The target was a DUF1579 domain-containing protein from Nocardia.

Target sequence: MRAAMNIVGVWEVRADSAPFAYHVMVFHADGTMLQSNPDHGNRVTSDSNGMGTWHANGSTVSGAFLEFTVDRTTPDSIRRGVVQFEFTLHDNEFHGSASAMFYDLDGTPRRGPLTTDLTGRRFDARTYPIPAASSL

Starting nanobody, numbered sequentially along the chain: QVQLVEYGGGSVQAGGYLRLSCVASGSISSFFRTGWYRQAPGKERELVASIFSSGFKIYADSVKGRFTISRDNAKNTVYLQMNSLKPEDTAVYYCAAKSFGPNFTEYWGQGTQVTVSS

Structure prediction before any mutation:
Amino acid sequence: MRAAMNIVGVWEVRADSAPFAYHVMVFHADGTMLQSNPDHGNRVTSDSNGMGTWHANGSTVSGAFLEFTVDRTTPDSIRRGVVQFEFTLHDNEFHGSASAMFYDLDGTPRRGPLTTDLTGRRFDARTYPIPAASSL
Amino acid sequence: QVQLVEYGGGSVQAGGYLRLSCVASGSISSFFRTGWYRQAPGKERELVASIFSSGFKIYADSVKGRFTISRDNAKNTVYLQMNSLKPEDTAVYYCAAKSFGPNFTEYWGQGTQVTVSS
Repeated sequence: MRAAMNIVGVWEVRADSAPFAYHVMVFHADGTMLQSNPDHGNRVTSDSNGMGTWHANGSTVSGAFLEFTVDRTTPDSIRRGVVQFEFTLHDNEFHGSASAMFYDLDGTPRRGPLTTDLTGRRFDARTYPIPAASSL
Repeated sequence: QVQLVEYGGGSVQAGGYLRLSCVASGSISSFFRTGWYRQAPGKERELVASIFSSGFKIYADSVKGRFTISRDNAKNTVYLQMNSLKPEDTAVYYCAAKSFGPNFTEYWGQGTQVTVSS
């Protein structure tokens, strides 16, 4: 129970081998999770945000999220992306791996597995103090 | 199929040092985490140190400042430098590694004995 609650919250995430490495993840206590997909950094596909599930065993967190992608040059080419992840929590950081597989909507696998390191740092309202308005 | 083999175990007096090596039969770049665990008789296996493909390192509180984990990708080897050894460091030391997805497969070595006499 305490290990599961340690992942709950908002995380600044790097996926070093992704088309755009910076993401935000949110893990909820009910075993669901979200990942931002910053579409501007991907010149090849347009990707939805990811939505999925997680579970914990000790300091290990595992799960998967779903996204949909469209090739920017062939917009009828919708694919289902499934991203599996596993990482280790330590203090306010995590370190691990993610692996993506992409399917046609009929379930035919078309691309992957594609892997990346996955690292995260906990974010809350005080992580990046906002300076007084006159300082910008 | 990946195999991990530990080297460098042995007997040493308290205050001494040892360096353990873990050699992988395949590329260690296929693992996102590699580490050392130890098990003393009658005790549960415990993490000693881990190194992640990101370069991040974790140490057990009992070994911080005395042990250093490192890796050499060209030699497919992970090292544990053990300094200022104590009798309570006596255990079988195991190398373990976990592959990148999709399966996140965990591999274990057979272990090497470390004995520290007072």

All structures and binding effects described here were computed, not measured.

## Mutant 1: positions 58 and 104

The binder took two swaps: isoleucine 58 to aspartate in CDR2 and phenylalanine 104 to isoleucine in CDR3. Ile58 had rested against the target's His90, and Phe104 against its Gln84, Phe85, Glu86 and Ser97. The pair made predicted binding much stronger, and this mutant became the parent, the design on which further swaps were made.

Asp58 hydrogen-bonded to the target's Thr88 and His90, while Ile104 only grazed Gln84 through Glu86. The binder shifted, bringing its Phe32 against the target's Glu86. Its Arg33 traded a hydrogen bond to the target's Thr88 for one to Thr60 and a salt bridge with Glu86. Better polar pairing in the new pose may explain the gain, though neither swap was tested alone.

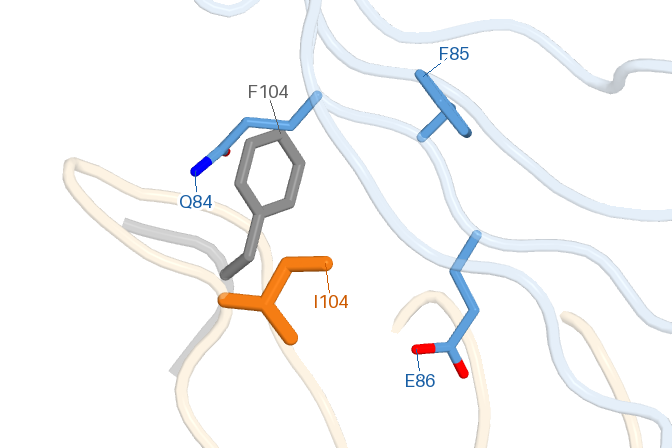
Phenylalanine 104 to isoleucine near the target's Gln84, Phe85 and Glu86, with the old binder laid onto the new pose (old side chain gray, new orange, target residues blue). These views use one predicted model apiece and draw its polar contacts as dashes; the text follows the consensus of the predictions, so the two can differ.

## Mutant 2: positions 33 and 98

The swaps were arginine 33 to threonine in CDR1 and lysine 98 to asparagine in CDR3. Both original residues formed salt bridges with the target's Glu86, and Arg33 also hydrogen-bonded to its Thr60. The resulting binder was a far weaker predicted hit than the parent.

It had no reliable pose. Short, neutral side chains probably left the target's glutamate without a charge partner.

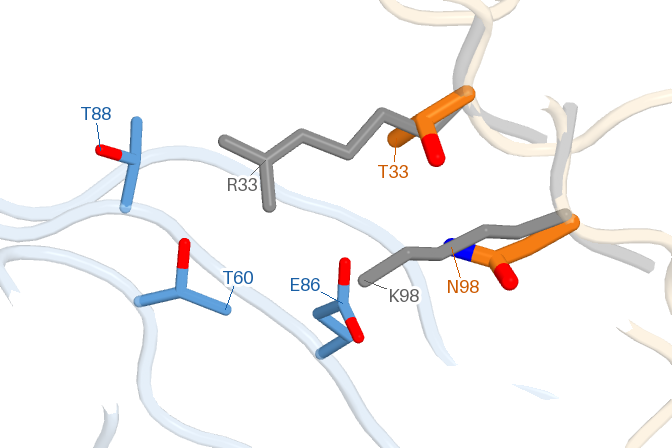
Arginine 33 to threonine and lysine 98 to asparagine, overlaid on the parent's pose near the target's Thr60, Glu86 and Thr88.

## Mutant 3: position 104

The binder's Ile104, in faint contact with the target's Gln84, Phe85 and Glu86, was changed to methionine. With this swap, computed binding came out far weaker than for the parent.

The mutant could not be placed with confidence, a result that such light contacts did not explain.

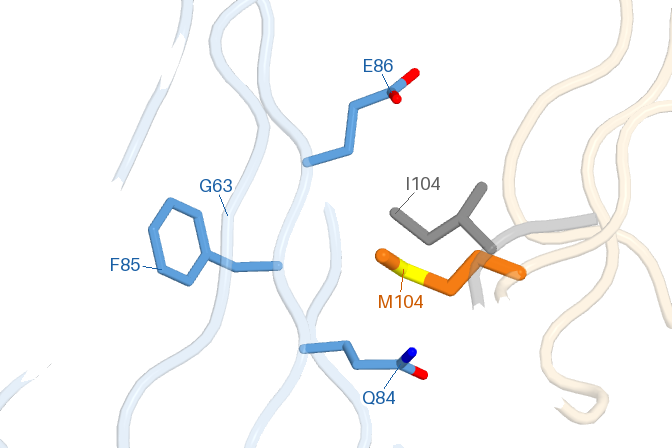
Isoleucine 104 to methionine, overlaid on the parent's pose near the target's Gln84, Phe85 and Glu86.

## Mutant 4: position 59

Tyrosine 59 to arginine changed a CDR2 residue that only brushed the target's His90. Set against this mutant, the parent was predicted to be much the better binder.

Arg59 found no lasting contact. The binder's Arg33 regained its hydrogen bond to the target's Thr88, but Phe52 and Phe56 came away from that threonine, and Phe52 also left the target's Phe87. Tyr59 may have been supporting the loop that presented those rings.

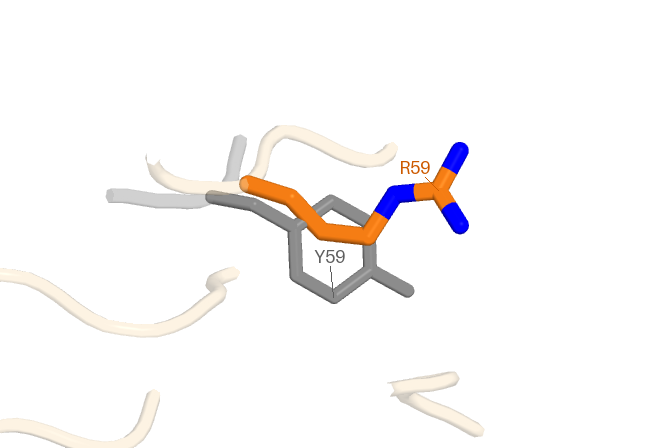
Tyrosine 59 to arginine, with no target residue near enough to be drawn.

## Mutant 5: position 33

Arginine 33 to asparagine replaced the CDR1 side chain that bonded to the target's Thr60 and Glu86. The prediction: a much worse binder.

Asn33 made no stable contact, and the binder's Phe56 lost its packing on the target's Thr88. Asparagine can hydrogen-bond, but it lacks arginine's reach and charge, both of which this position seemed to need.

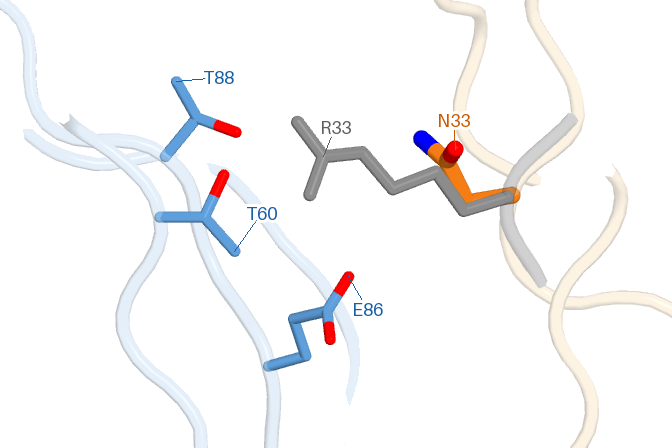
Arginine 33 to asparagine beside the target's Thr60, Glu86 and Thr88.

## Mutant 6: positions 58 and 100

Aspartate 58 to asparagine was paired with phenylalanine 100 to arginine in CDR3. Asp58 had bonded to the target's Thr88 and His90, while Phe100 lay across its Gln84, Phe85, Ser97, Ala98 and Ser99. Together the swaps made modelled binding far weaker.

No dependable pose emerged. A flexible, charged side chain seemed a poor substitute for a flat ring on that uncharged patch, although Asn58 could also have contributed.

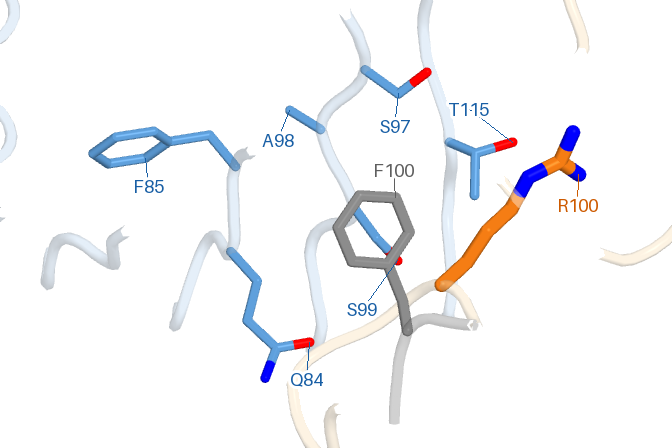
Phenylalanine 100 to arginine, overlaid on the parent's pose near the target's Gln84, Phe85 and Ser97 through Ser99.

## Mutant 7: positions 100 and 101

This mutant combined phenylalanine 100 to leucine with glycine 101 to asparagine. Phe100 covered the target's strands around Phe85 and Ala98, and the backbone of Gly101 hydrogen-bonded to the target's Gln84. The binder with both swaps was a much weaker hit than the parent in the prediction.

Its placement was uncertain. Leucine may have offered too little flat surface, or a side chain at 101 may have disturbed a backbone shape that glycine allowed.

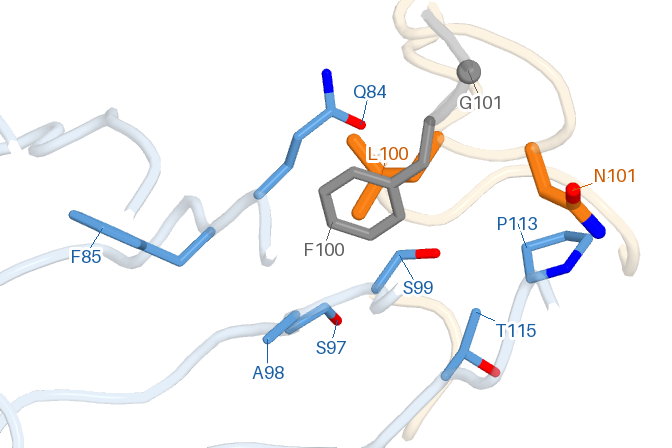
Phenylalanine 100 to leucine and glycine 101 to asparagine, overlaid on the parent's pose near the target's Gln84, Phe85 and Ser97 through Ser99.

## Mutant 8: position 52

Phenylalanine 52 to tyrosine added a hydroxyl to a CDR2 ring that sat against the target's Phe87, Thr88 and Gly96. With tyrosine, predicted binding came out stronger than for the parent, and the swap was carried forward.

Tyr52 kept that packing and hydrogen-bonded to both the backbone and side chain of Thr88. The binder's Arg33 also bonded to Thr88 and its Ser53 to the target's Asp117, while Asp58 lost its bond to Thr88. The hydroxyl probably helped by satisfying polar groups on the strand without sacrificing the ring's fit.

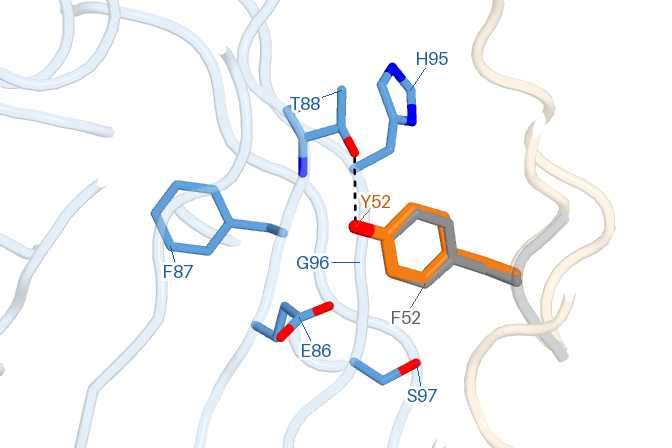
Phenylalanine 52 to tyrosine among the target's Phe87, Thr88 and Gly96.

## Mutant 9: position 52

Tyrosine 52 to arginine replaced the ring lying on the target's Phe87, Thr88 and Gly96, along with its hydroxyl. If this swap went ahead, the parent was expected to be by far the better binder.

Arg52 formed a salt bridge with the target's Glu86 and hydrogen bonds to that residue's backbone, Thr88 and Ser97. It still touched Gly96 but no longer packed on Phe87 or Thr88. The new polar contacts apparently could not replace an aromatic ring, perhaps because the binder's Arg33 and Lys98 already served Glu86.

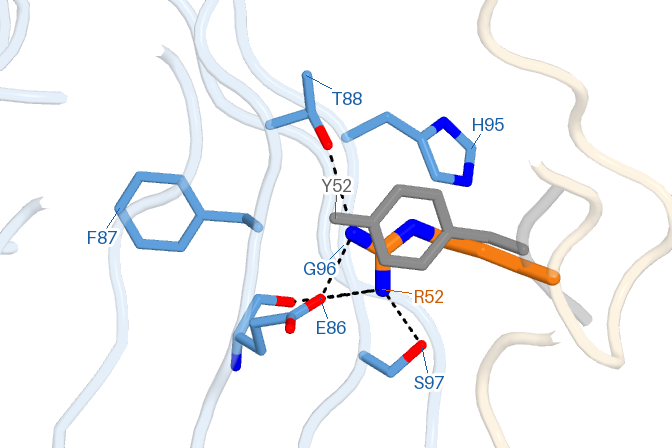
Tyrosine 52 to arginine near the target's Glu86, Phe87, Thr88 and Ser97.

## Mutant 10: position 98

Lysine 98 to arginine kept the positive charge on a binder residue that lay against the target's Glu86 and formed a salt bridge with it. The computed result: a far worse binder.

The mutant settled into no trustworthy pose. Charge alone was evidently not enough, and the broader guanidinium group may not have fitted where lysine's slim tip did.

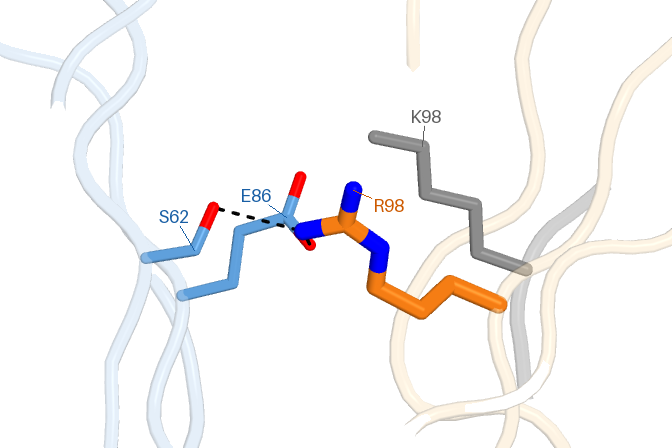
Lysine 98 to arginine beside the target's Ser62 and Glu86.

## Mutant 11: position 56

Phenylalanine 56 to threonine exchanged a CDR2 ring that leaned on the target's His95. The swap made predicted binding much weaker.

The model gave no convincing placement. Threonine was probably too small to cover the histidine as a ring could.

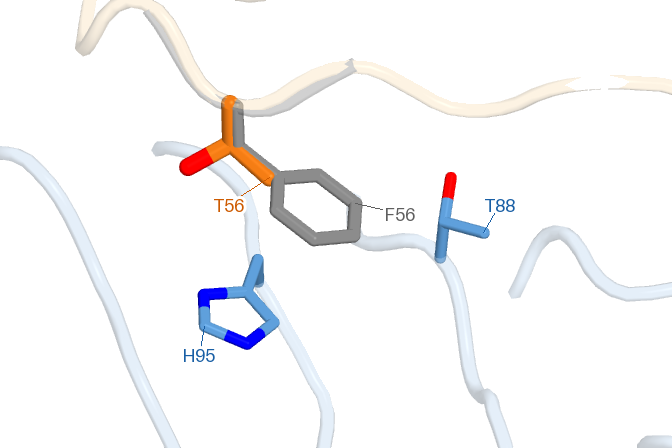
Phenylalanine 56 to threonine, overlaid on the parent's pose near the target's Thr88 and His95.

## Mutant 12: positions 53 and 103

Serine 53 to arginine in CDR2 came with asparagine 103 to glycine in CDR3. Ser53 had hydrogen-bonded to the target's Asp117, and Asn103 had just skimmed its Gln84. This binder was a stronger predicted hit than the parent and took its place.

Arg53 lay along the target's Thr115 and Asp117 and formed a salt bridge with the aspartate. Gly103 stayed marginal, and the binder's Pro102 lost a backbone hydrogen bond to the target's Gln84. The new charge pair was a plausible source of the gain, but its effect was not separated from the glycine's.

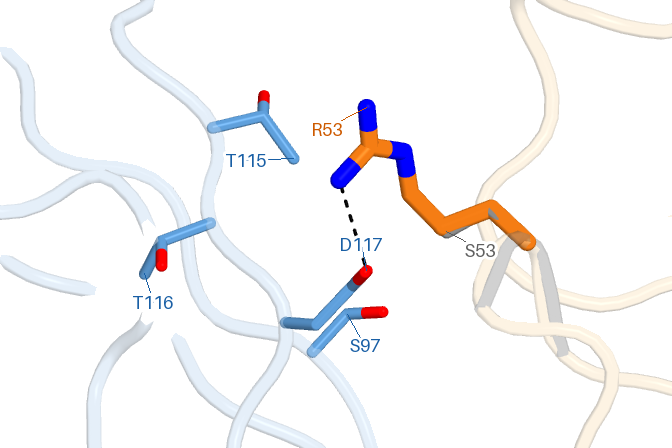
Serine 53 to arginine beside the target's Thr115 and Asp117.

## Mutant 13: positions 54 and 98

The swaps were serine 54 to tyrosine in CDR2 and lysine 98 to histidine. Ser54 had nestled against the target's Asp117, and Lys98 had paired with its Glu86. With both, modelled binding came out far weaker than for the parent.

No pose was reliable. Histidine, shorter and mostly neutral, was unlikely to preserve the salt bridge, and tyrosine may also have crowded the aspartate.

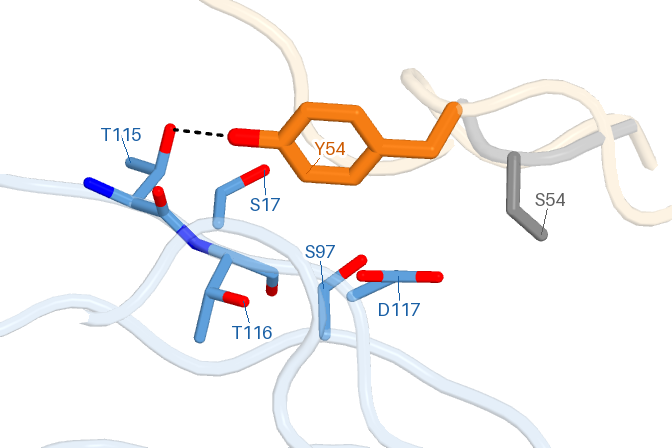
Serine 54 to tyrosine near the target's Ser97, Thr115 and Asp117.

## Mutant 14: positions 100 and 101

Phenylalanine 100 to tyrosine was joined by glycine 101 to aspartate. Phe100 had spanned the target's Gln84, Phe85 and Ser97 through Ser99, with the Gly101 backbone bonded to Gln84. Between this mutant and the parent, the parent was predicted to be the better binder.

Tyr100 kept most of the packing, exchanged the target's Phe85 for Thr115 and hydrogen-bonded to Ser97. Asp101 held no consistent contact. Losing the bond to Gln84 may have outweighed anything the hydroxyl added, so tyrosine alone remained an open question.

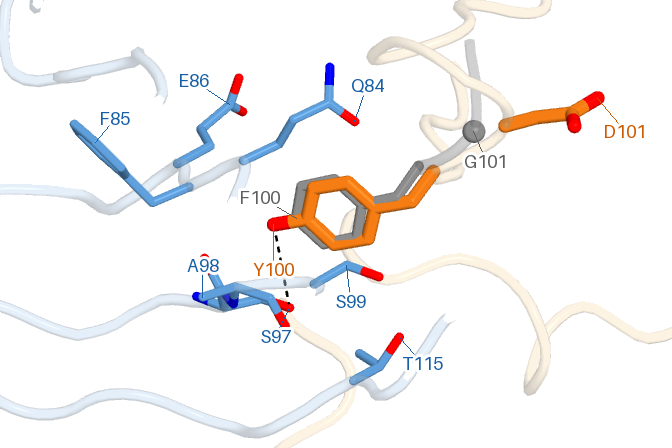
Phenylalanine 100 to tyrosine and glycine 101 to aspartate near the target's Gln84, Phe85, Ser97 and Thr115.

## Mutant 15: positions 52 and 103

This mutant carried tyrosine 52 to threonine and glycine 103 to glutamate. Tyr52 had packed on the target's Phe87, Thr88 and Gly96 and bonded to Thr88, whereas Gly103 hardly reached its Gln84. The predicted outcome: a much worse binder.

Thr52 kept no firm contact, and Glu103 remained peripheral. The binder also lost the Arg33 bond to the target's Thr60, the Arg53 salt bridge with Asp117 and the Asp58 packing on Thr88. Removing the ring probably loosened its neighbors, though the glutamate could have shared the blame.

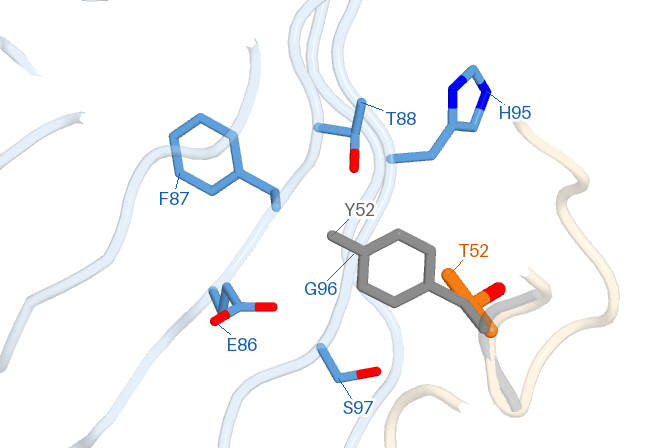
Tyrosine 52 to threonine near the target's Phe87, Thr88 and Gly96.

## Mutant 16: position 58

Aspartate 58 to threonine altered a binder residue that by now simply rested on the target's Thr88. The swap left predicted binding about the same, and the parent was kept.

Thr58 touched the same target residue, suggesting that this contact did not need a negative charge.

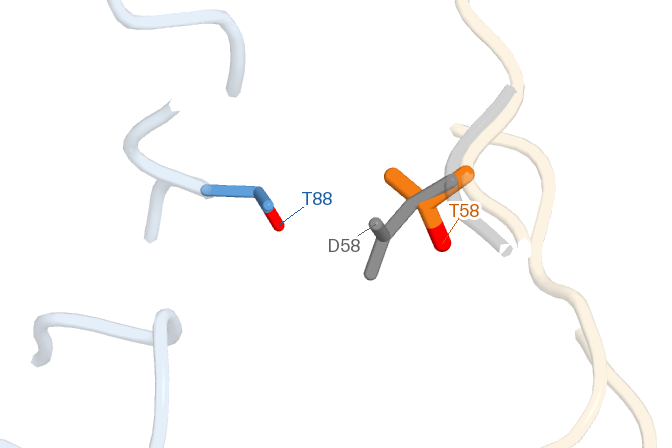
Aspartate 58 to threonine beside the target's Thr88.

## What the predictions favored

The best design was mutant 12, which carried Tyr52, Arg53, Asp58, Gly103 and Ile104. It had a confidently modelled interface and was predicted to bind far better than the starting nanobody.

Final sequence: QVQLVEYGGGSVQAGGYLRLSCVASGSISSFFRTGWYRQAPGKERELVASIYRSGFKDYADSVKGRFTISRDNAKNTVYLQMNSLKPEDTAVYYCAAKSFGPGITEYWGQGTQVTVSS

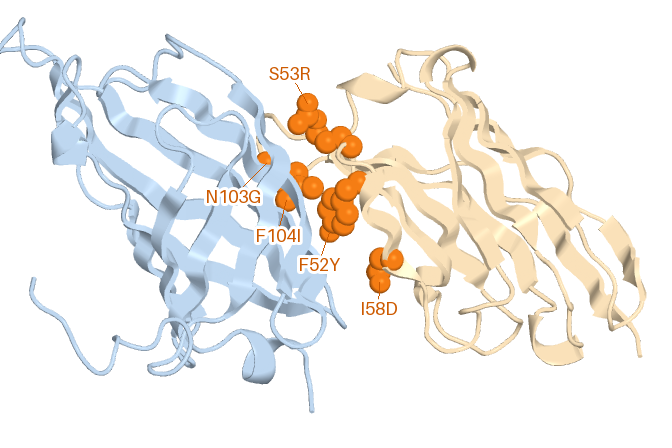
The whole final complex, with the target pale blue, the binder pale orange and the side chains that differ from the start as orange spheres.

The predictions favored aromatic rings laid across the target's strands, with positive side chains meeting its acidic residues. The target's Glu86 was best served by the binder's Arg33 and Lys98, with Phe32 packed alongside, and its Asp117 by Arg53 next to a small Ser54. The binder's position 52 did best with tyrosine, which both covered the target's Phe87 and Gly96 and bonded to Thr88. The other favored rings were Phe56 on the target's His95 and Phe100 on the patch around Phe85 and Ala98, followed by Gly101 with its backbone bonded to the target's Gln84. Position 58 accepted either aspartate or threonine.

The predictions argued against shortening the binder's Arg33, replacing Lys98 even with arginine, or trading interface rings for small or charged side chains. Mutants with a side chain at 101 also fared worse, though always alongside a swap at 100. Light contact did not make a position safe to change, since single swaps at the binder's Tyr59 and Ile104 each sharply weakened predicted binding.